Target, small ribosomal subunit protein bS6 from Chloroflexota: MGNLNEYELMWIIGTSDEDGLSKKLNNNLKKQVEDAGGSIGVLEDYGRRTLAHIIEGQKEGNYFLSRFSLDSSKISQVENEIRRESKIIRHLLTKVDSSKPLLTPNKMDDVPERNKRGK

Starting nanobody (VHH), numbered sequentially along its chain: QVQLVESGGGLVQAGGSLRLACIASGRSVSTFNMAWFRQAPGKEREFVAAILGNGDNAYYGESVKGRFTISRDNAKNTVYLQMNRLKPEDTAVYFCAATDDIVVVSRNPDGYDFWGQGTQVTVSS

In silico complex, binder last:
């Protein structure tokens, strides 16, 4: 019995989802969560949306959300995988808290540009 | 071999209601995610609703939220779409779709592996 927390992770892929990137990311997330004893509740493909402002020269992006449980000691591994993917132009990870609304695509409008130094 | 057959479409006055059914064969509806899409003439398919195979969690497109309800009856191997307060803008062919990945909900039609033939819904003003 670990210290499972509930998380929401939303991310945006730029203009196109070429070479099956979303499927690869989905499978990697599922594997990392399940290998760590967690579980995926849902993974939503929200489809293409207009960005609130231009990000990396792009006006649109594909939005994805996953809700999952995971040991708090393993969450950085998941987020580091997201940071490494250059086609992901924004992400937002939150721990689920009953006092906060669940993520929606418009919450990404306020997320700062990702830190690219985390190479 | 999965087959999906829609029924329940028809002509209805604005403000009225219809209930669509999607009967699955070949596999239990609890083993995949089911979704409804719709397509009006000259437009791309639009996500309407989805229900997860591993529970009763339901997801809705923005234009139908609060008016449509998706549900599942495992005993009849059927997924339903209850459509209330219908508007002329709801006029479309409605398609049932399914995917094996029972935790994934996609608003993109490309996320679904199995499709029905469609049923016409026409809402007159």
């Amino acid at each position: 019995m670990g210290n499972l927390n509930e998380y929401e992770l939303m991310w945006i892929i730029g203009t196109s989802d070429e070479d099956g990137l979303s499927k690869k990311l989905n499978n990697n997330l599922k594997k990392q969560v399940e290998d760590a004893g967690g579980s995926i509740g849902v993974l939503e493909d929200y489809g293409r949306r207009t960005l609130a402002h231009i990000i990396e020269g792009q006006k649109e992006g594909n939005y994805f959300l996953s809700r999952f449980s995971l040991d708090s000691s393993k969450i950085s591994q998941v987020e580091n995988e997201i940071r490494r993917e250059s086609k992901i132009i924004r992400h937002l990870l939150t721990k689920v808290d009953s006092s906060k609304p669940l993520l929606t695509p418009n919450k990404m409008d306020d997320v700062p540009e990702r830190n690219k130094r985390g190479k | 071999q999965v087959q999906l057959v829609e029924s329940g479409g028809g002509l209805v006055q604005a403000g009225g209601s219809l209930r669509l059914a999607c009967i699955a064969s070949g596999r239990s509806v609890s083993t995949f995610n089911m979704a409804w899409f719709r397509q009006a003439p000259g437009k791309e398919r639009e996500f309407v609703a989805a229900i997860l195979g591993n529970g009763d969690n339901a997801y809705y497109g923005e234009s139908v939220k609060g008016r449509f309800t998706i549900s599942r009856d495992n005993a009849k191997n059927t997924v339903y779409l209850q459509m209330n307060r219908l508007k002329p803008e709801d006029t479309a062919v409605y398609f049932c779709a399914a995917t094996d990945d029972i935790v994934v909900v996609s608003r993109n039609p490309d996320g679904y592996d199995f499709w029905g033939q469609g049923t016409q819904v026409t809402v007159s003003s």

The site comprised a target strand from L43 to R48, neighbouring loops and a helix bearing K23, N26 and K30. The nanobody's CDR3 lay along the strand, with backbone hydrogen bonds from its V103, V105 and R107 to target L43 and D45. All structures and binding verdicts here came from computation, with nothing measured experimentally. Each candidate carried mutations in the nanobody and was compared with the template, the best design up to then.

## Candidate 1: Y59W+V104I

Y59 in CDR2 rested on target V42 and E44, while V104 in CDR3 grazed target L43. With both enlarged, the candidate ranked far worse. No reliable binding arrangement emerged, so neither mutation could be singled out.

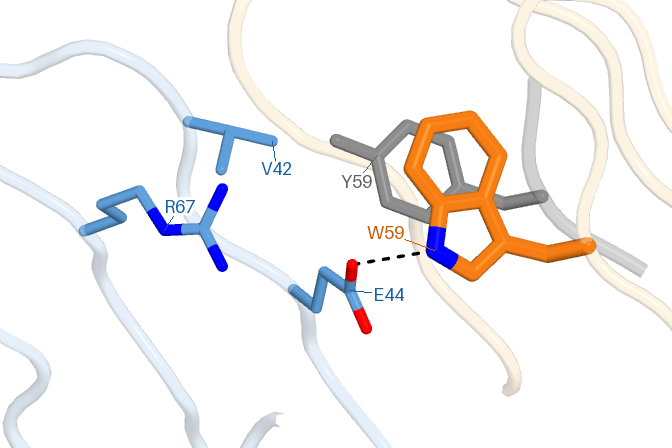
Y59W near target V42, E44 and R67, with the old side chain gray, the new one orange and target residues blue. Each close-up shows one of several predicted models, with close polar atoms joined by dashes; the text counts only contacts that most of the models share.

## Candidate 2: Y59H+D101I+S106D+R107K

Besides Y59, this changed three CDR3 residues. D101 formed a salt bridge with target K30, S106 hydrogen-bonded to target D45, and R107 paired with target E44 while lying against Y46. The mutations were predicted to impair binding severely, and the placement became uncertain. Losing a charge pair and setting an aspartate beside target D45 were both plausible costs.

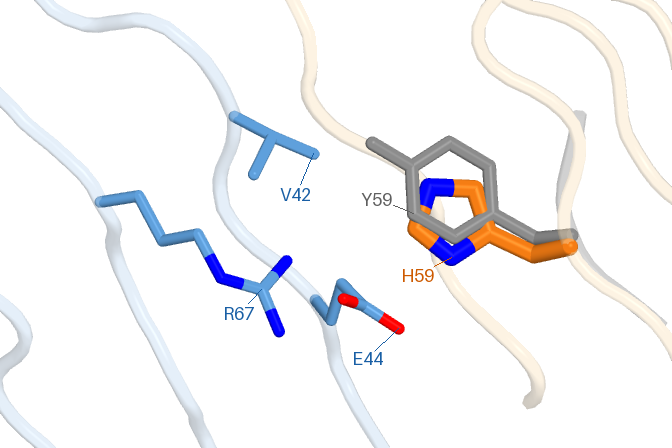
Y59H laid onto the template's pose, with target V42, E44 and R67.

## Candidate 3: L52R+N108R

L52 in CDR2 only brushed target G41 and V42, and N108 in CDR3 scarcely reached target D45. The candidate ranked better and became the template.

R52 hydrogen-bonded to the backbone of target G41 and leaned on V42. R108 formed salt bridges with target D17 and D45, hydrogen-bonded to S22 and lay against G47. A long, positive side chain probably suited this acidic patch, although the two mutations shared the credit. The gain came despite the nanobody's R107 losing its salt bridge and its D110 approaching the like charge of target D45.

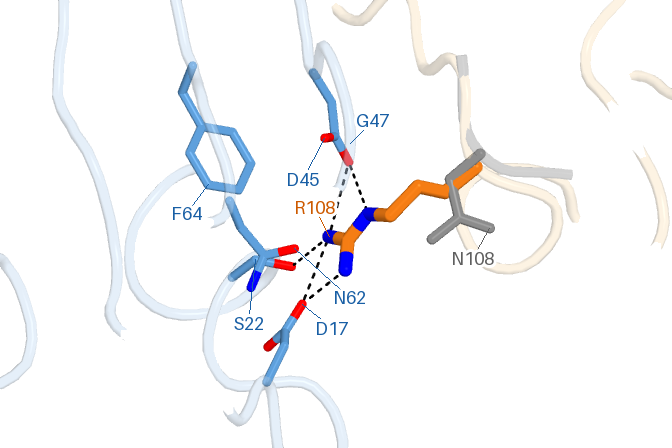
N108R among target D17, S22, D45, G47, N62 and F64.

## Candidate 4: S106T

S106 sat against target D45 and hydrogen-bonded to it. With threonine there, the modelled interaction got weaker. T106 kept both contacts and Y59 gained a hydrogen bond to target E44, but R108 no longer rested on target G47. The extra methyl group may have nudged the loop, suggesting that a hydroxyl alone was not enough.

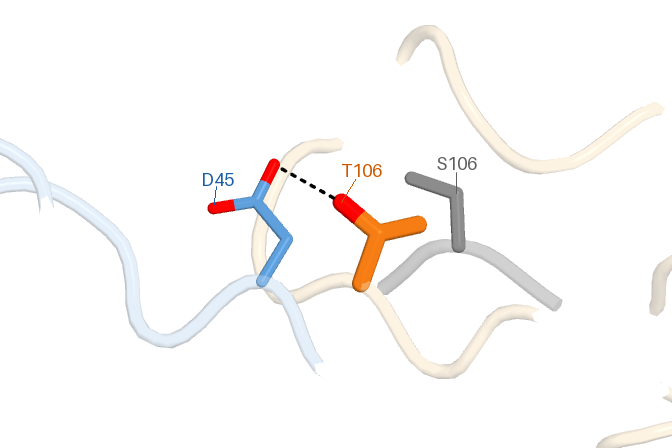
S106T beside target D45.

## Candidate 5: Y59F+R108E

Y59 lay against target E44, and R108 bridged target D17 and D45. This pair of mutations ranked far lower. F59 still touched target E44, whereas E108 lost the salt bridges and the hydrogen bond to target S22, retaining only contact with G47. Reversing the charge beside two aspartates was the likelier cause, though it was not tested alone.

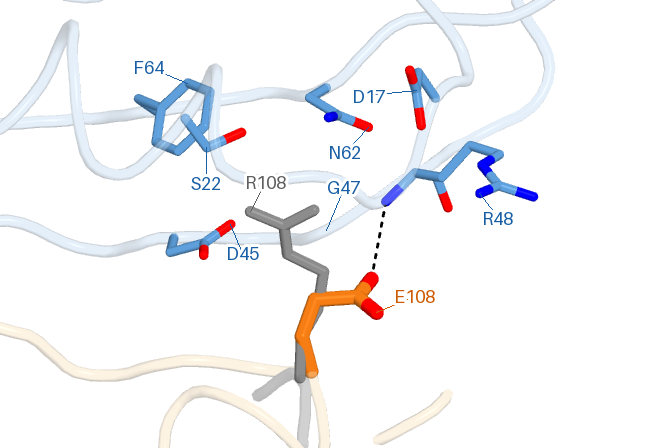
R108E with target D17, S22, D45, G47, R48, N62 and F64.

## Candidate 6: S106A+G111F

S106 offered its hydroxyl to target D45, and G111 in CDR3 made only glancing contact with target K23. Predicted binding fell sharply, leaving no dependable model of the complex. Alanine could not supply the side-chain hydrogen bond, and a ring in place of glycine may have strained the loop.

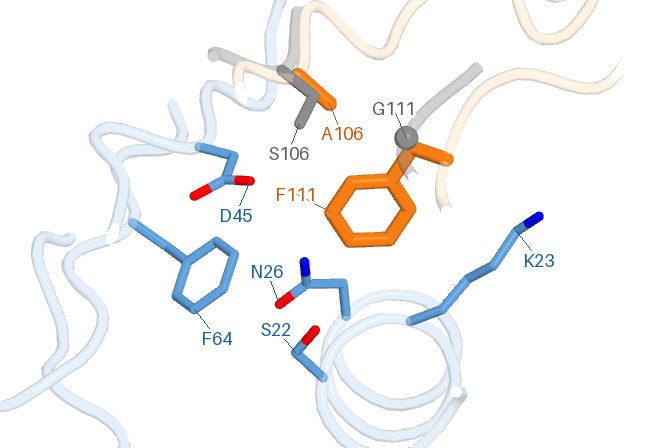
G111F and S106A with target S22, K23, N26, D45 and F64.

## Candidate 7: R52Y+D110E

R52 contacted target G41 and V42. D110 in CDR3 made a backbone hydrogen bond to target K23 and sat near the like charges of D17 and D45. The candidate ranked far worse and found no settled position. Glutamate preserved the unfavourable charge and tyrosine added a rigid ring, but the cause remained unclear.

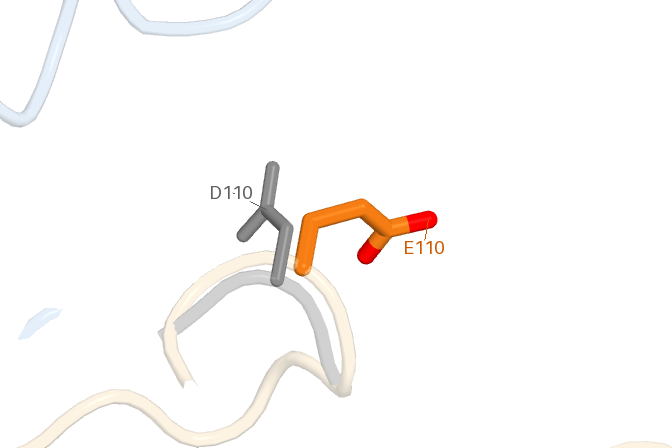
D110E, with no target residue close enough to be drawn.

## Candidate 8: V103W+V105L+S106H+R107K

All four residues belonged to the CDR3 stretch paired with the target strand, where V103 also touched target I40, S106 bonded to D45 and R107 rested on Y46. The modelled interaction became much weaker, with no trustworthy pose. Backbone pairing needs close approach, which three bulkier side chains together may have prevented.

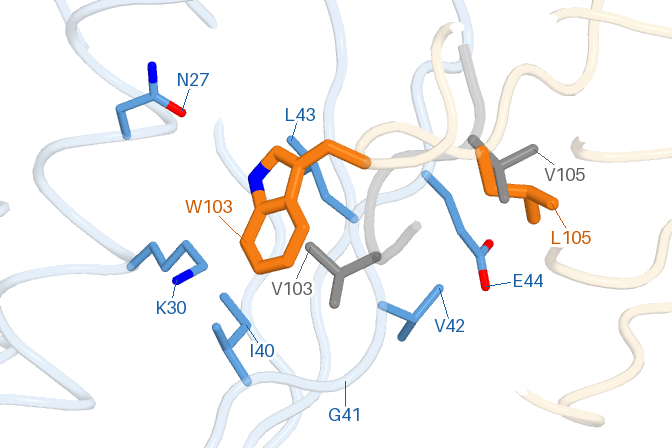
V103W and V105L with target N27, K30 and I40 to E44.

## Candidate 9: V103F

V103 bonded to the backbone of target L43, and its side chain touched I40. Phenylalanine was predicted to improve binding, and the template now carried it.

F103 kept the backbone bond and spread across target N26, K30, I40, G41, V42 and L43. Its ring apparently filled space between helix and strand that valine had left empty. The nanobody's D101 lost its salt bridge with target K30, so that pair was evidently dispensable here, and its D110 no longer crowded target D45.

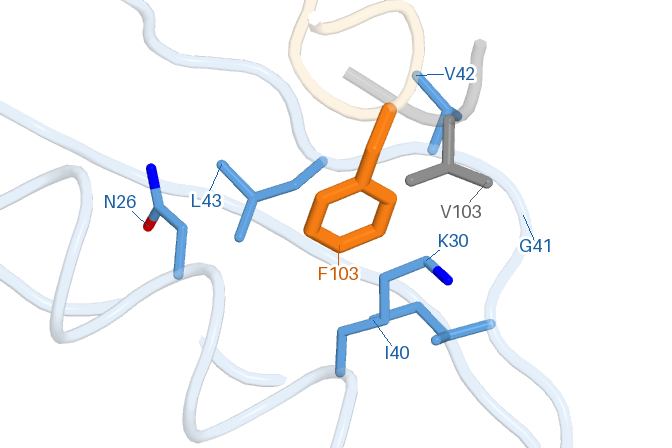
V103F among target N26, K30, I40, G41, V42 and L43.

## Candidate 10: R52K+S106L

R52 hydrogen-bonded to the backbone of target G41, and S106 to target D45. The double mutant ranked far lower and could not be placed with confidence. Lysine conserved the charge, whereas leucine put a bulky, nonpolar group next to a carboxylate. That made S106L the stronger suspect, without isolating it.

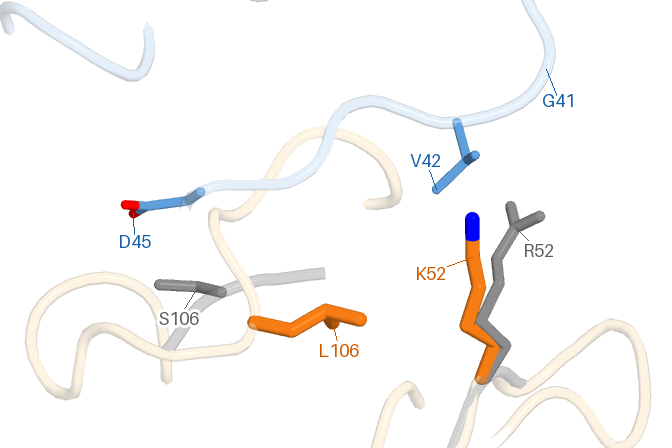
R52K and S106L laid onto the template's pose, with target G41, V42 and D45.

## Candidate 11: R52N+N54G+A58T+V105I

In CDR2, R52 contacted target G41 and V42, while N54 and A58 had no lasting contact. V105 held target L43 and D45 through its backbone. The modelled interaction got stronger, and all four mutations entered the template.

I105 kept the backbone bonds and added packing against target V42 and E44, although F103 lost touch with V42. N52 only skimmed target V42, and G54 and T58 formed no steady contacts. Isoleucine, branched like valine but longer, plausibly covered more of the strand, though its contribution was not separated. The hydrogen bond from R52 had proved expendable.

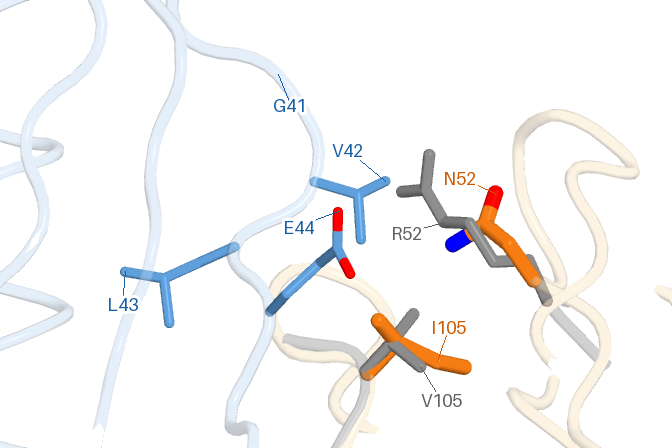
V105I and R52N with target G41, V42, L43 and E44.

## Candidate 12: F103L

F103 nestled against target N26, K30, I40 and L43. Leucine in its place ranked far worse. L103 merely grazed target V42 and L43, without the backbone bond. S106 lost target D45 and I105 lost target E44, while D101 and V104 met target K23, suggesting a shifted loop. Since the smaller valine had held the pairing, shape probably mattered as well as size.

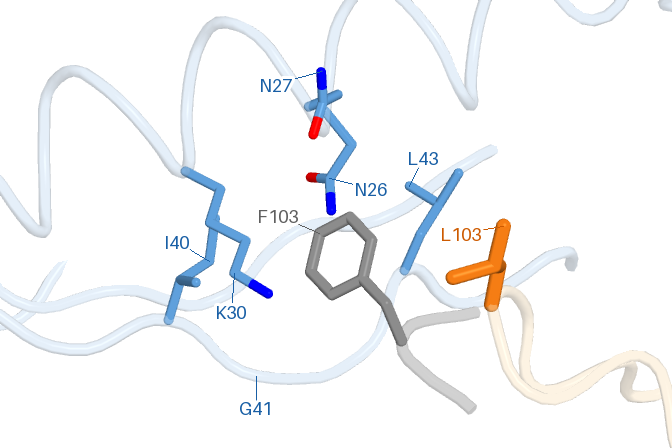
F103L with target N26, N27, K30, I40, G41 and L43.

## Candidate 13: R108L

R108 paired with target D17 and D45 and lay over G47. This single mutation was predicted to impair binding greatly, and no convincing complex formed. Leucine probably failed because it brought a nonpolar group to an acidic patch, where even the original asparagine could have offered hydrogen bonds.

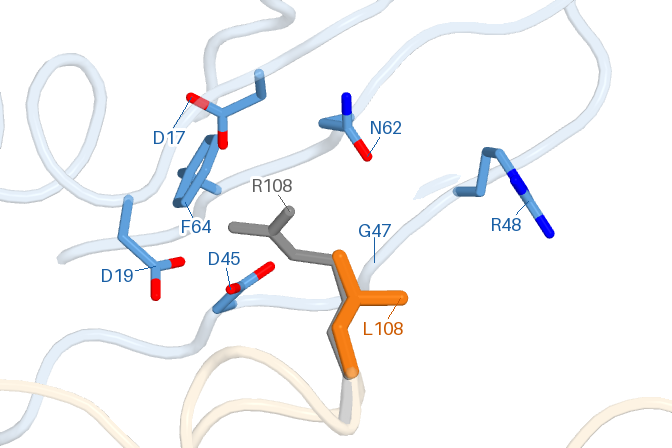
R108L laid onto the template's pose, with target D17, D19, D45, G47, R48, N62 and F64.

## Candidate 14: N52T+S106G+R107A+R108K

N52 hardly met target V42, but S106, R107 and R108 all engaged target D45, with R107 also resting on Y46. The candidate ranked far lower, its position unresolved. Lysine's positive charge did not rescue a loop stripped of two neighbouring side chains, though whether it could replace R108 alone stayed unknown.

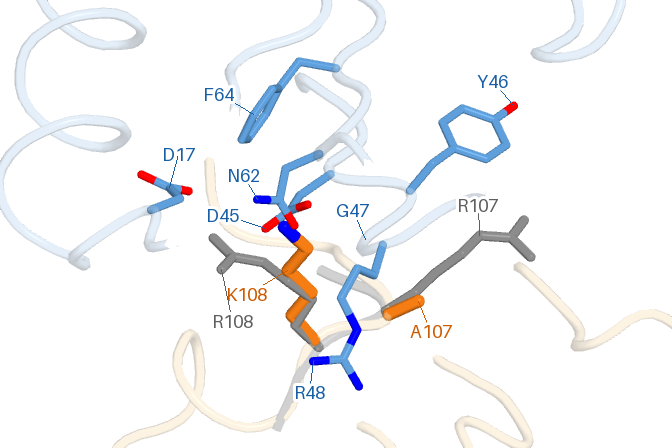
R108K and R107A laid onto the template's pose, with target D17, D45 to R48, N62 and F64.

## Candidate 15: D101E+F103I

D101 had only a faint contact with target K23, while F103 spanned the target's helix and strand. The modelled interaction was far weaker, and no clear pose resulted. Loss of the ring was a likely cause, as with F103L, but D101E may have contributed.

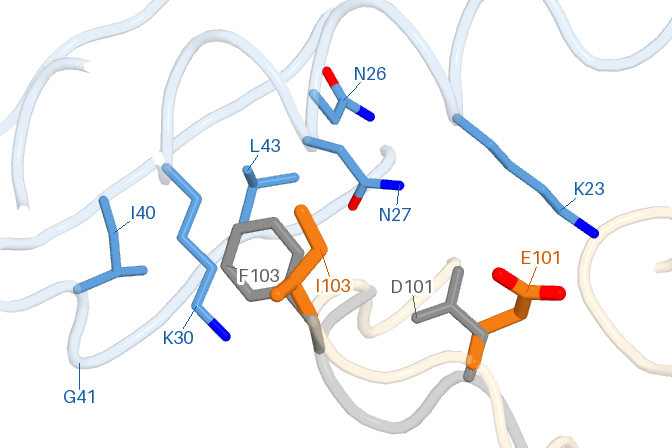
F103I and D101E with target K23, N26, N27, K30, I40, G41 and L43.

## What the target wanted

Candidate 11 was the best design overall. It ranked far better than the start and had a confidently predicted interface, carrying L52N+N54G+A58T+V103F+V105I+N108R.

Final nanobody: QVQLVESGGGLVQAGGSLRLACIASGRSVSTFNMAWFRQAPGKEREFVAAINGGGDNTYYGESVKGRFTISRDNAKNTVYLQMNRLKPEDTAVYFCAATDDIFVISRRPDGYDFWGQGTQVTVSS

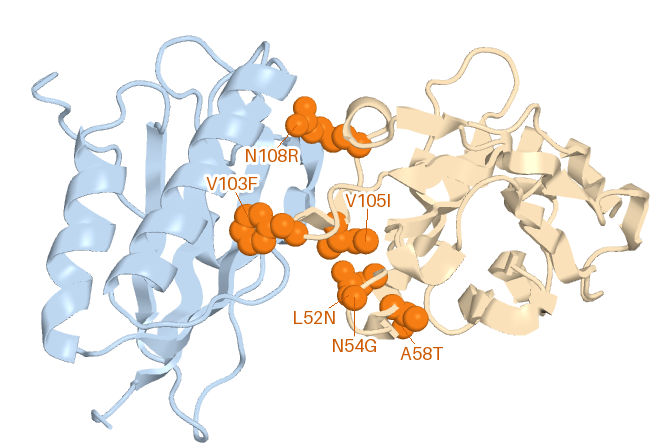
The final complex, with the target pale blue, the nanobody pale orange and side chains that differ from the start as orange spheres.

The predictions favoured a CDR3 whose backbone paired with target L43 and D45 through positions 103, 105 and 107. Along that stretch they preferred phenylalanine at 103, between helix and strand, a small hydroxyl-bearing serine at 106 beside target D45, and arginine at 108 for target D17 and D45. Single mutations supported each of these choices. Isoleucine at 105 over target V42 and E44, arginine at 107 against target Y46, and tyrosine at 59 against target E44 completed the interface, though none was tested alone.

The changes to avoid, on these predictions, were trading the ring at 103 for a branched aliphatic chain, enlarging 106 even to threonine, and putting a nonpolar or, probably, acidic residue at 108. Some polar contacts at the margins could be given up, provided the strand pairing and the side chains around it stayed in place.